# Mutating a minibinder against a TNase-like domain-containing protein

The target was a TNase-like domain-containing protein from Betaproteobacteria.

Target sequence: MKHSFRKAVTLYATLLFAFGLAAPGLAQQRAATGPVTGVSDGDTFYMVIDGERVRLRLAQIDAPEKAQPFGRRAEQSLRDLIGKRKVTVTWAQADQYGRPVVQVEADGLNINAEQVRRGFAWAWPRYVTDPRLFDLQAEARAERRGLWADPNPVEPWVWRQVQKNRPR

Starting minibinder sequence: EIEDFYKKIAEKFNEALDGDSTAEELKKLYKKFEKELKKRASPKEFKKYKKYMDEVYEYVLAEIEERENQ

Every structure here is a computed model, and every ranking is a prediction drawn from the modeled interface, not a measurement.

## Step 1: E3A

E3, on the binder's first helix, formed a salt bridge with target R132 while lying near the like charge of target D130. With alanine there, the design ranked far worse, and the starting sequence remained the parent. A3 had no stable contact with the target. Removing the repulsion apparently could not make up for leaving this position with nothing that reached across.

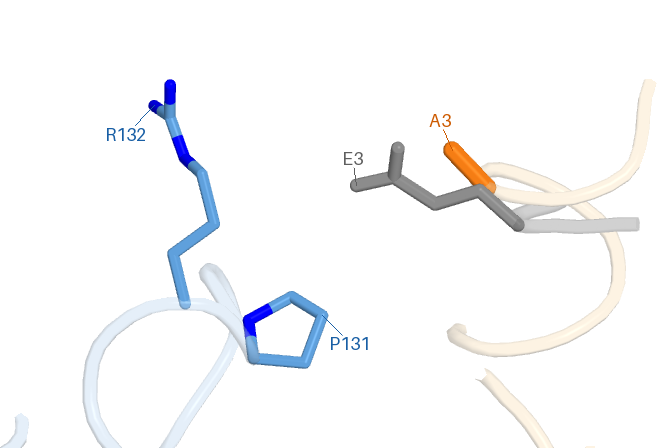
E3A near target P131 and R132, with the old side chain in gray, the new one in orange and target residues in blue. The close-ups each come from a single predicted structure, whose polar contacts are dashed; the text follows the consensus of the predictions, so the two can differ.

## Step 2: E3Y+Y59M+E66H

Binder E3, the partner of target R132, was mutated along with two residues on helix 3: Y59, which packed against target P125, R126 and W157, and E66, which grazed target Q161. The combination ranked far worse and was dropped.

Y3 hydrogen-bonded to target D130 and lay against it and P131. M59 kept P125 and R126 but lost W157, and H66 made no lasting contact. Elsewhere, binder K48 and Y49 picked up target D135 and P131, while binder Y52 and E55 lost their packing on P131 and F134. Losing the aromatic ring at 59 may have unsettled helix 3, though no single mutation could be blamed.

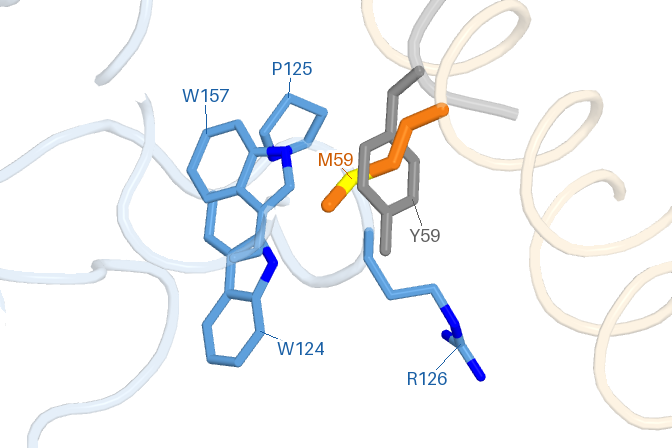
Y59M with target W124, P125, R126 and W157.

## Step 3: K7L

K7, on binder helix 1, only brushed target T129. Leucine ranked better, and K7L was carried forward. L7 also made only slight contact with T129, so the contacts did not explain the gain. Leucine's tendency to form helices, or the removal of a charge at the interface edge, may have helped.

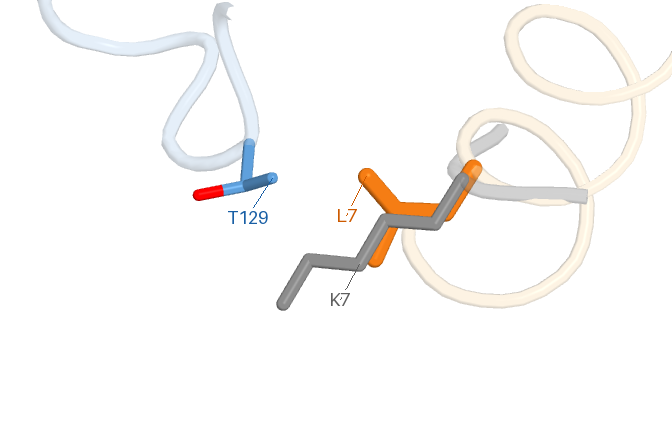
K7L beside target T129.

## Step 4: E55I+Y59E+E63D

All three mutations lay on binder helix 3. E55 rested against target F134, Y59 covered target P125, R126 and W157, and E63 hydrogen-bonded to target Q161. This variant ranked far worse than the parent and was discarded.

No reliable binding pose emerged, so there were no new contacts to read. Plausible costs included placing a charge where a ring had met proline and tryptophan, and shortening the side chain that reached Q161. Their effects could not be separated.

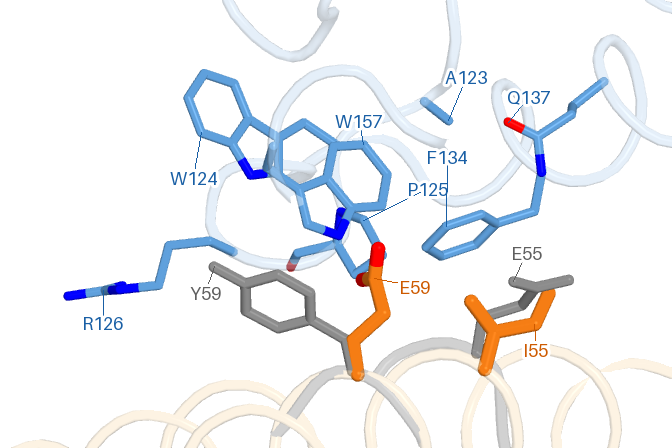
Y59E and E55I laid onto the parent's pose, near target W124, P125, R126, F134 and W157.

## Step 5: E66Y

In the current parent, E66, near the end of binder helix 3, had no persistent target contact. The tyrosine variant ranked better and became the parent, now carrying K7L+E66Y. Y66 packed against target Q161 and hydrogen-bonded to target N165. A ring with a polar tip probably suited these helical amides, offering a surface to one and a hydrogen-bonding partner to the other.

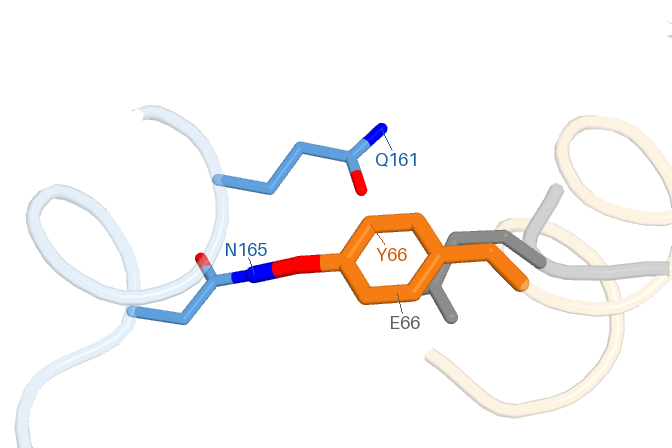
E66Y with target Q161 and N165.

## Step 6: E3Y+R40K+E55Y

Binder E3 still paired with target R132, R40 on helix 2 had no stable target contact, and E55 leaned on target F134. The ranking came out about the same, so the parent stayed.

Y3 traded the salt bridge for a hydrogen bond to the backbone of target T129 and packing on P131. K40 made no contact, Y55 still met F134, and binder N14 gained a bond to the backbone of target R126. Tyrosine at 3, unlike alanine, seemed able to replace the salt bridge with other contacts, although offsetting effects among the mutations were possible.

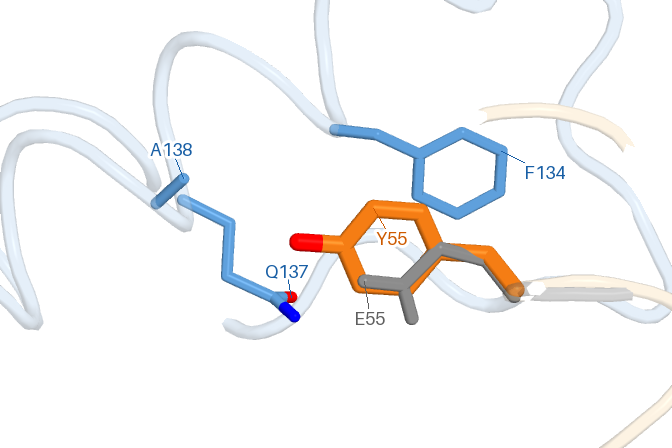
E55Y with target F134, Q137 and A138.

## Step 7: E63I

E63, on binder helix 3, hydrogen-bonded to target Q161. Changing it to isoleucine gave a design that ranked worse and was not kept. I63 did not engage the target, and a new hydrogen bond from binder Y59 to target W124 was evidently not enough to compensate. The likely cost was the bond to Q161, which a hydrocarbon side chain cannot make.

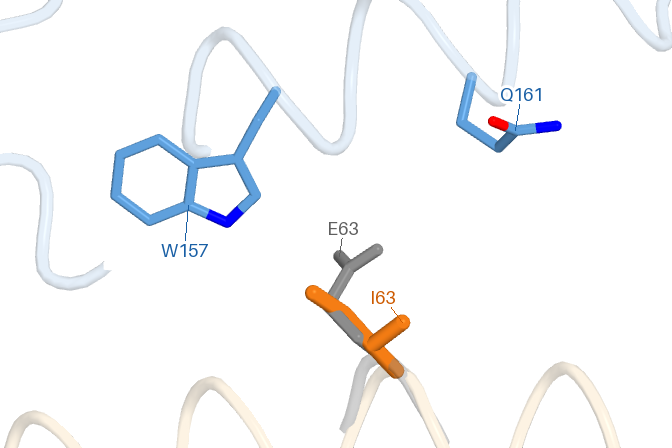
E63I near target W157 and Q161.

## Step 8: Y66R

Binder Y66 lay against target Q161 and bonded to N165. Arginine ranked about level with it, and the parent kept tyrosine. R66 hydrogen-bonded to Q161 in place of those contacts. The position therefore seemed to need a long side chain able to engage the target's amides, but not necessarily a ring.

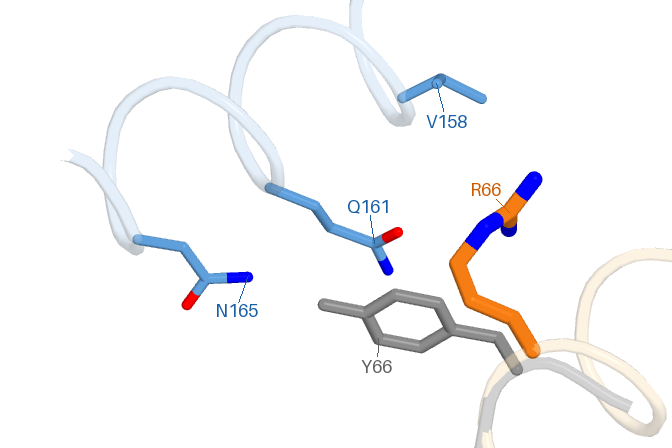
Y66R with target V158, Q161 and N165.

## Step 9: E3Y+A10L+K51R

Binder E3 held its salt bridge to target R132, while neither A10 on helix 1 nor K51 on helix 3 touched the target consistently. Together the mutations ranked better, and all three joined K7L+E66Y in the new parent.

Y3 again bonded to the backbone of target T129 and packed on P131. L10 reached target R126 and T129, and R51 formed a salt bridge with target D135. Binder Y6 and L7 also settled against T129, with Y6 bonding to the backbone of target V128. Helix 1 appeared to fit the target loop more snugly while helix 3 gained a charge pair, but no mutation was isolated as the cause.

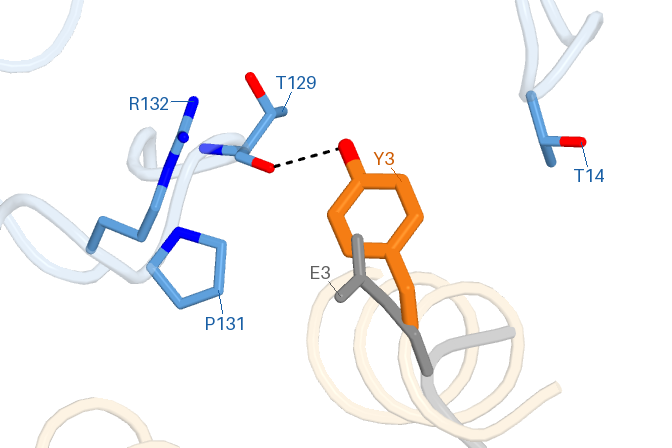
E3Y with target T14, T129, P131 and R132.

## Step 10: Y6S+N14L+Y52F

On binder helix 1, Y6 bonded to the target's V128 backbone and packed on T129 and P131, while N14 lay against target R126 and bonded to both its backbone and side chain. On helix 3, Y52 covered target P131, F134 and D135 and hydrogen-bonded to D135. The triple mutant ranked far worse and was set aside.

The model could not place this binder with confidence. Serine removed a ring, leucine an amide and phenylalanine a hydroxyl, so several anchors may have weakened at once. Their individual shares remained unknown.

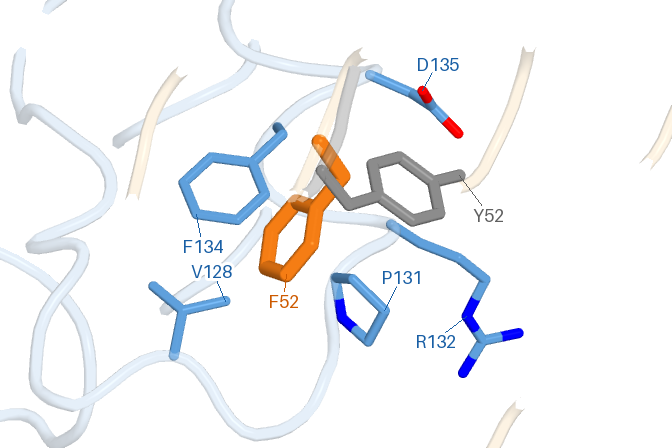
Y52F laid onto the parent's pose, with target V128, P131, R132, F134 and D135.

## Step 11: L7F

Binder L7 now packed against target T129. Phenylalanine ranked worse, leaving the parent unchanged. F7 kept T129 and also touched target Y12, but binder L10 and N14 lost their packing against target R126. The larger ring may have nudged helix 1 out of its close fit with the loop.

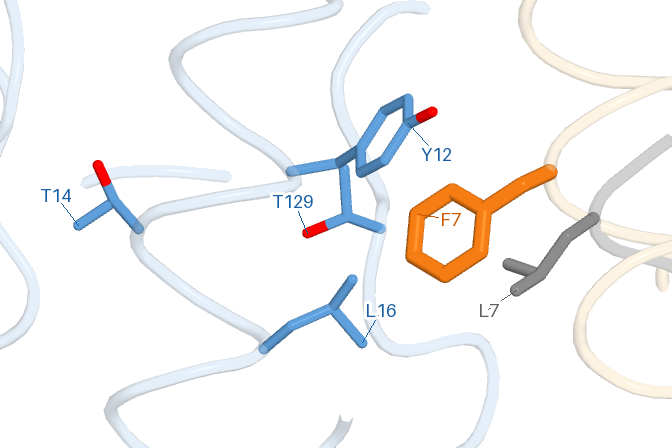
L7F with target Y12, T14, L16 and T129.

## Step 12: L7A

The same binder leucine, in contact with target T129, was changed to alanine. This design ranked worse, and leucine stayed. A7 no longer reached the target, binder L10 lost R126 and T129, and binder Y59 lost its bond to target W124. With lysine, phenylalanine and alanine each ranking below leucine, a medium-sized nonpolar side chain seemed the best fit.

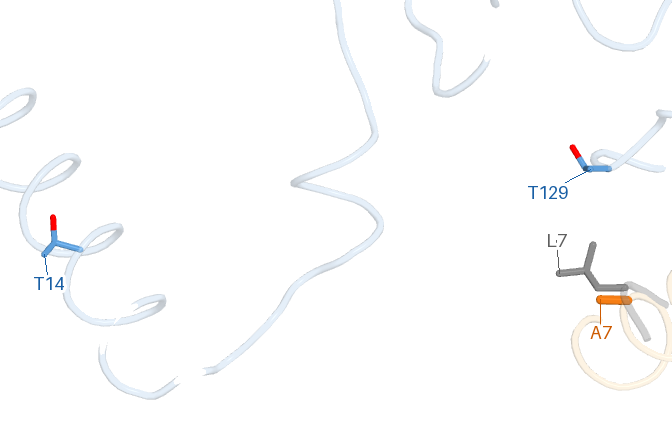
L7A near target T14 and T129.

## Step 13: E55Y

E55, on binder helix 3 against target F134, was this time mutated alone. The ranking hardly moved, and the mutation was not adopted. Y55 packed on F134 as glutamate had, and binder L17 gained contact with target R126. A second aromatic ring beside F134 apparently added little.

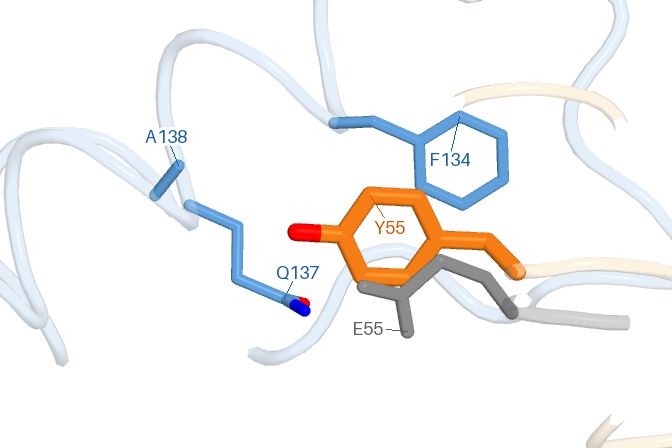
E55Y as a single mutation, beside target F134, Q137 and A138.

## Step 14: N14Q

Binder N14 packed against target R126 and hydrogen-bonded to its backbone and side chain. Glutamine, just one methylene longer, ranked far worse and was rejected.

Q14 kept a hydrogen bond to R126 but lost the backbone bond and the packing. The pose shifted, binder Y6 and L7 came away from target T129, and Y6 lost its bond to the V128 backbone. The chemical group was unchanged, which suggested that asparagine's exact reach helped position helix 1.

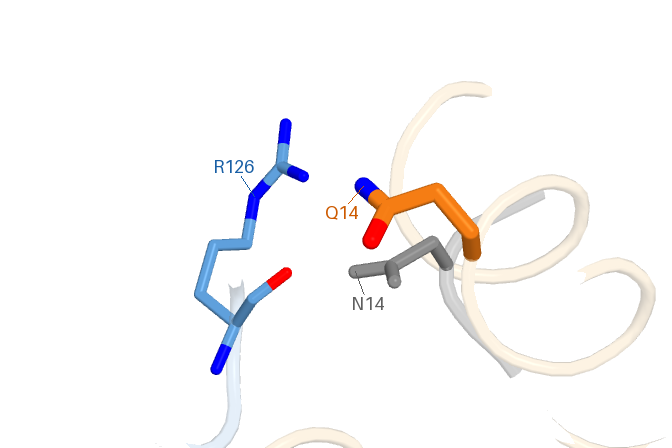
N14Q beside target R126.

## Step 15: Y6M+Y52H+Y59W

Three binder tyrosines were replaced. Y6 contacted target V128, T129 and P131, and Y52 contacted target P131, F134 and D135. Y59 hydrogen-bonded to target W124 and packed against it, P125, R126 and W157. The result ranked far worse, and the parent was retained.

No dependable pose was predicted. Each tyrosine had supplied both packing and a hydrogen bond, a combination that side chains of other shapes probably could not reproduce. Which replacement mattered most was unresolved.

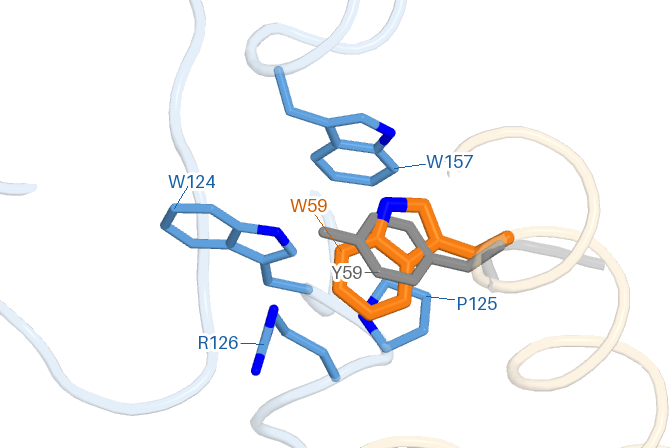
Y59W laid onto the parent's pose, with target W124, P125, R126 and W157.

## Step 16: E55S

Binder E55, resting on target F134, was shortened to serine. The variant ranked about the same as the parent, which kept glutamate. S55 still touched F134, and binder L17 again picked up target R126. Since glutamate, tyrosine and serine fared alike, this contact probably depended little on side-chain size or charge.

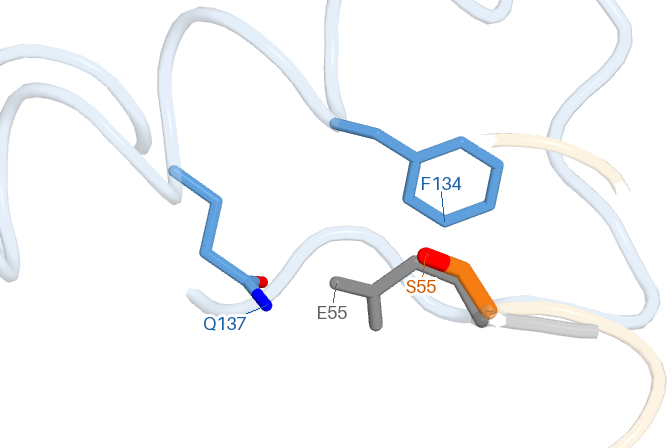
E55S with target F134 and Q137.

## Step 17: N14Y

Binder N14, with its packing and hydrogen bonds at target R126, was replaced by tyrosine. The design ranked far worse and was not carried forward.

Y14 packed on R126 and bonded to the backbone of target P125 and R126, but the bond to the arginine side chain was gone. As with glutamine, the pose shifted and binder Y6 and L7 lost their hold on the V128–T129 stretch. A longer residue at 14 seemed to displace helix 1 even when it found contacts of its own.

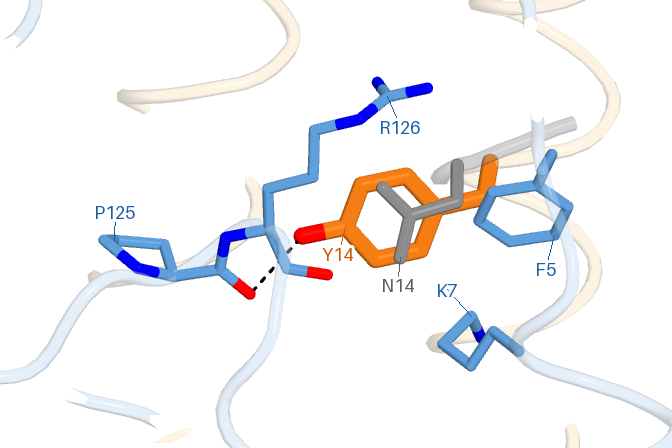
N14Y with target F5, K7, P125 and R126.

## The final design

The best design overall was the one from step 9, carrying E3Y+K7L+A10L+K51R+E66Y. It ranked far better than the start, and its interface was predicted with confidence.

Final sequence: EIYDFYLKILEKFNEALDGDSTAEELKKLYKKFEKELKKRASPKEFKKYKRYMDEVYEYVLAEIEYRENQ

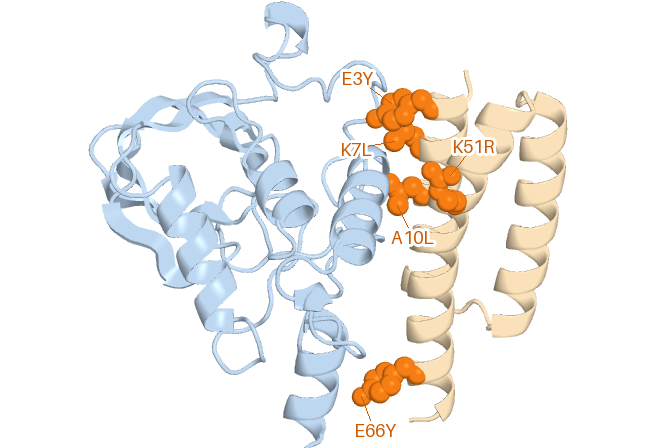
The final complex, with the target in pale blue, the binder in pale orange and the side chains that differ from the start as orange spheres.

## What this target wants from a binder

The predictions favored a close fit between binder helix 1 and the target's R126–P131 stretch. Position 14 was best as asparagine, bonded to target R126, with binder D18 forming a salt bridge to the same arginine. Position 7 preferred leucine, next to L10 on target T129. Binder Y6 combined packing with a backbone hydrogen bond, and position 3 appeared to need a side chain that reached the target, as glutamate or tyrosine did.

On helix 3, the favored models placed Y52 over target P131, F134 and D135, with R51 pairing with D135 and V56 against F134. Binder Y59 covered target W124–R126 and W157. Farther along, the target's amides suited hydrogen-bonding partners: glutamate at 63 and tyrosine or arginine at 66. Position 55 tolerated glutamate, tyrosine and serine.

The predictions argued against longer residues at 14, alanine at 3, alanine or phenylalanine at 7, and isoleucine at 63. Every variant that replaced Y6, Y52 or Y59 also ranked far worse, so keeping them was the safer choice, although none was tested alone.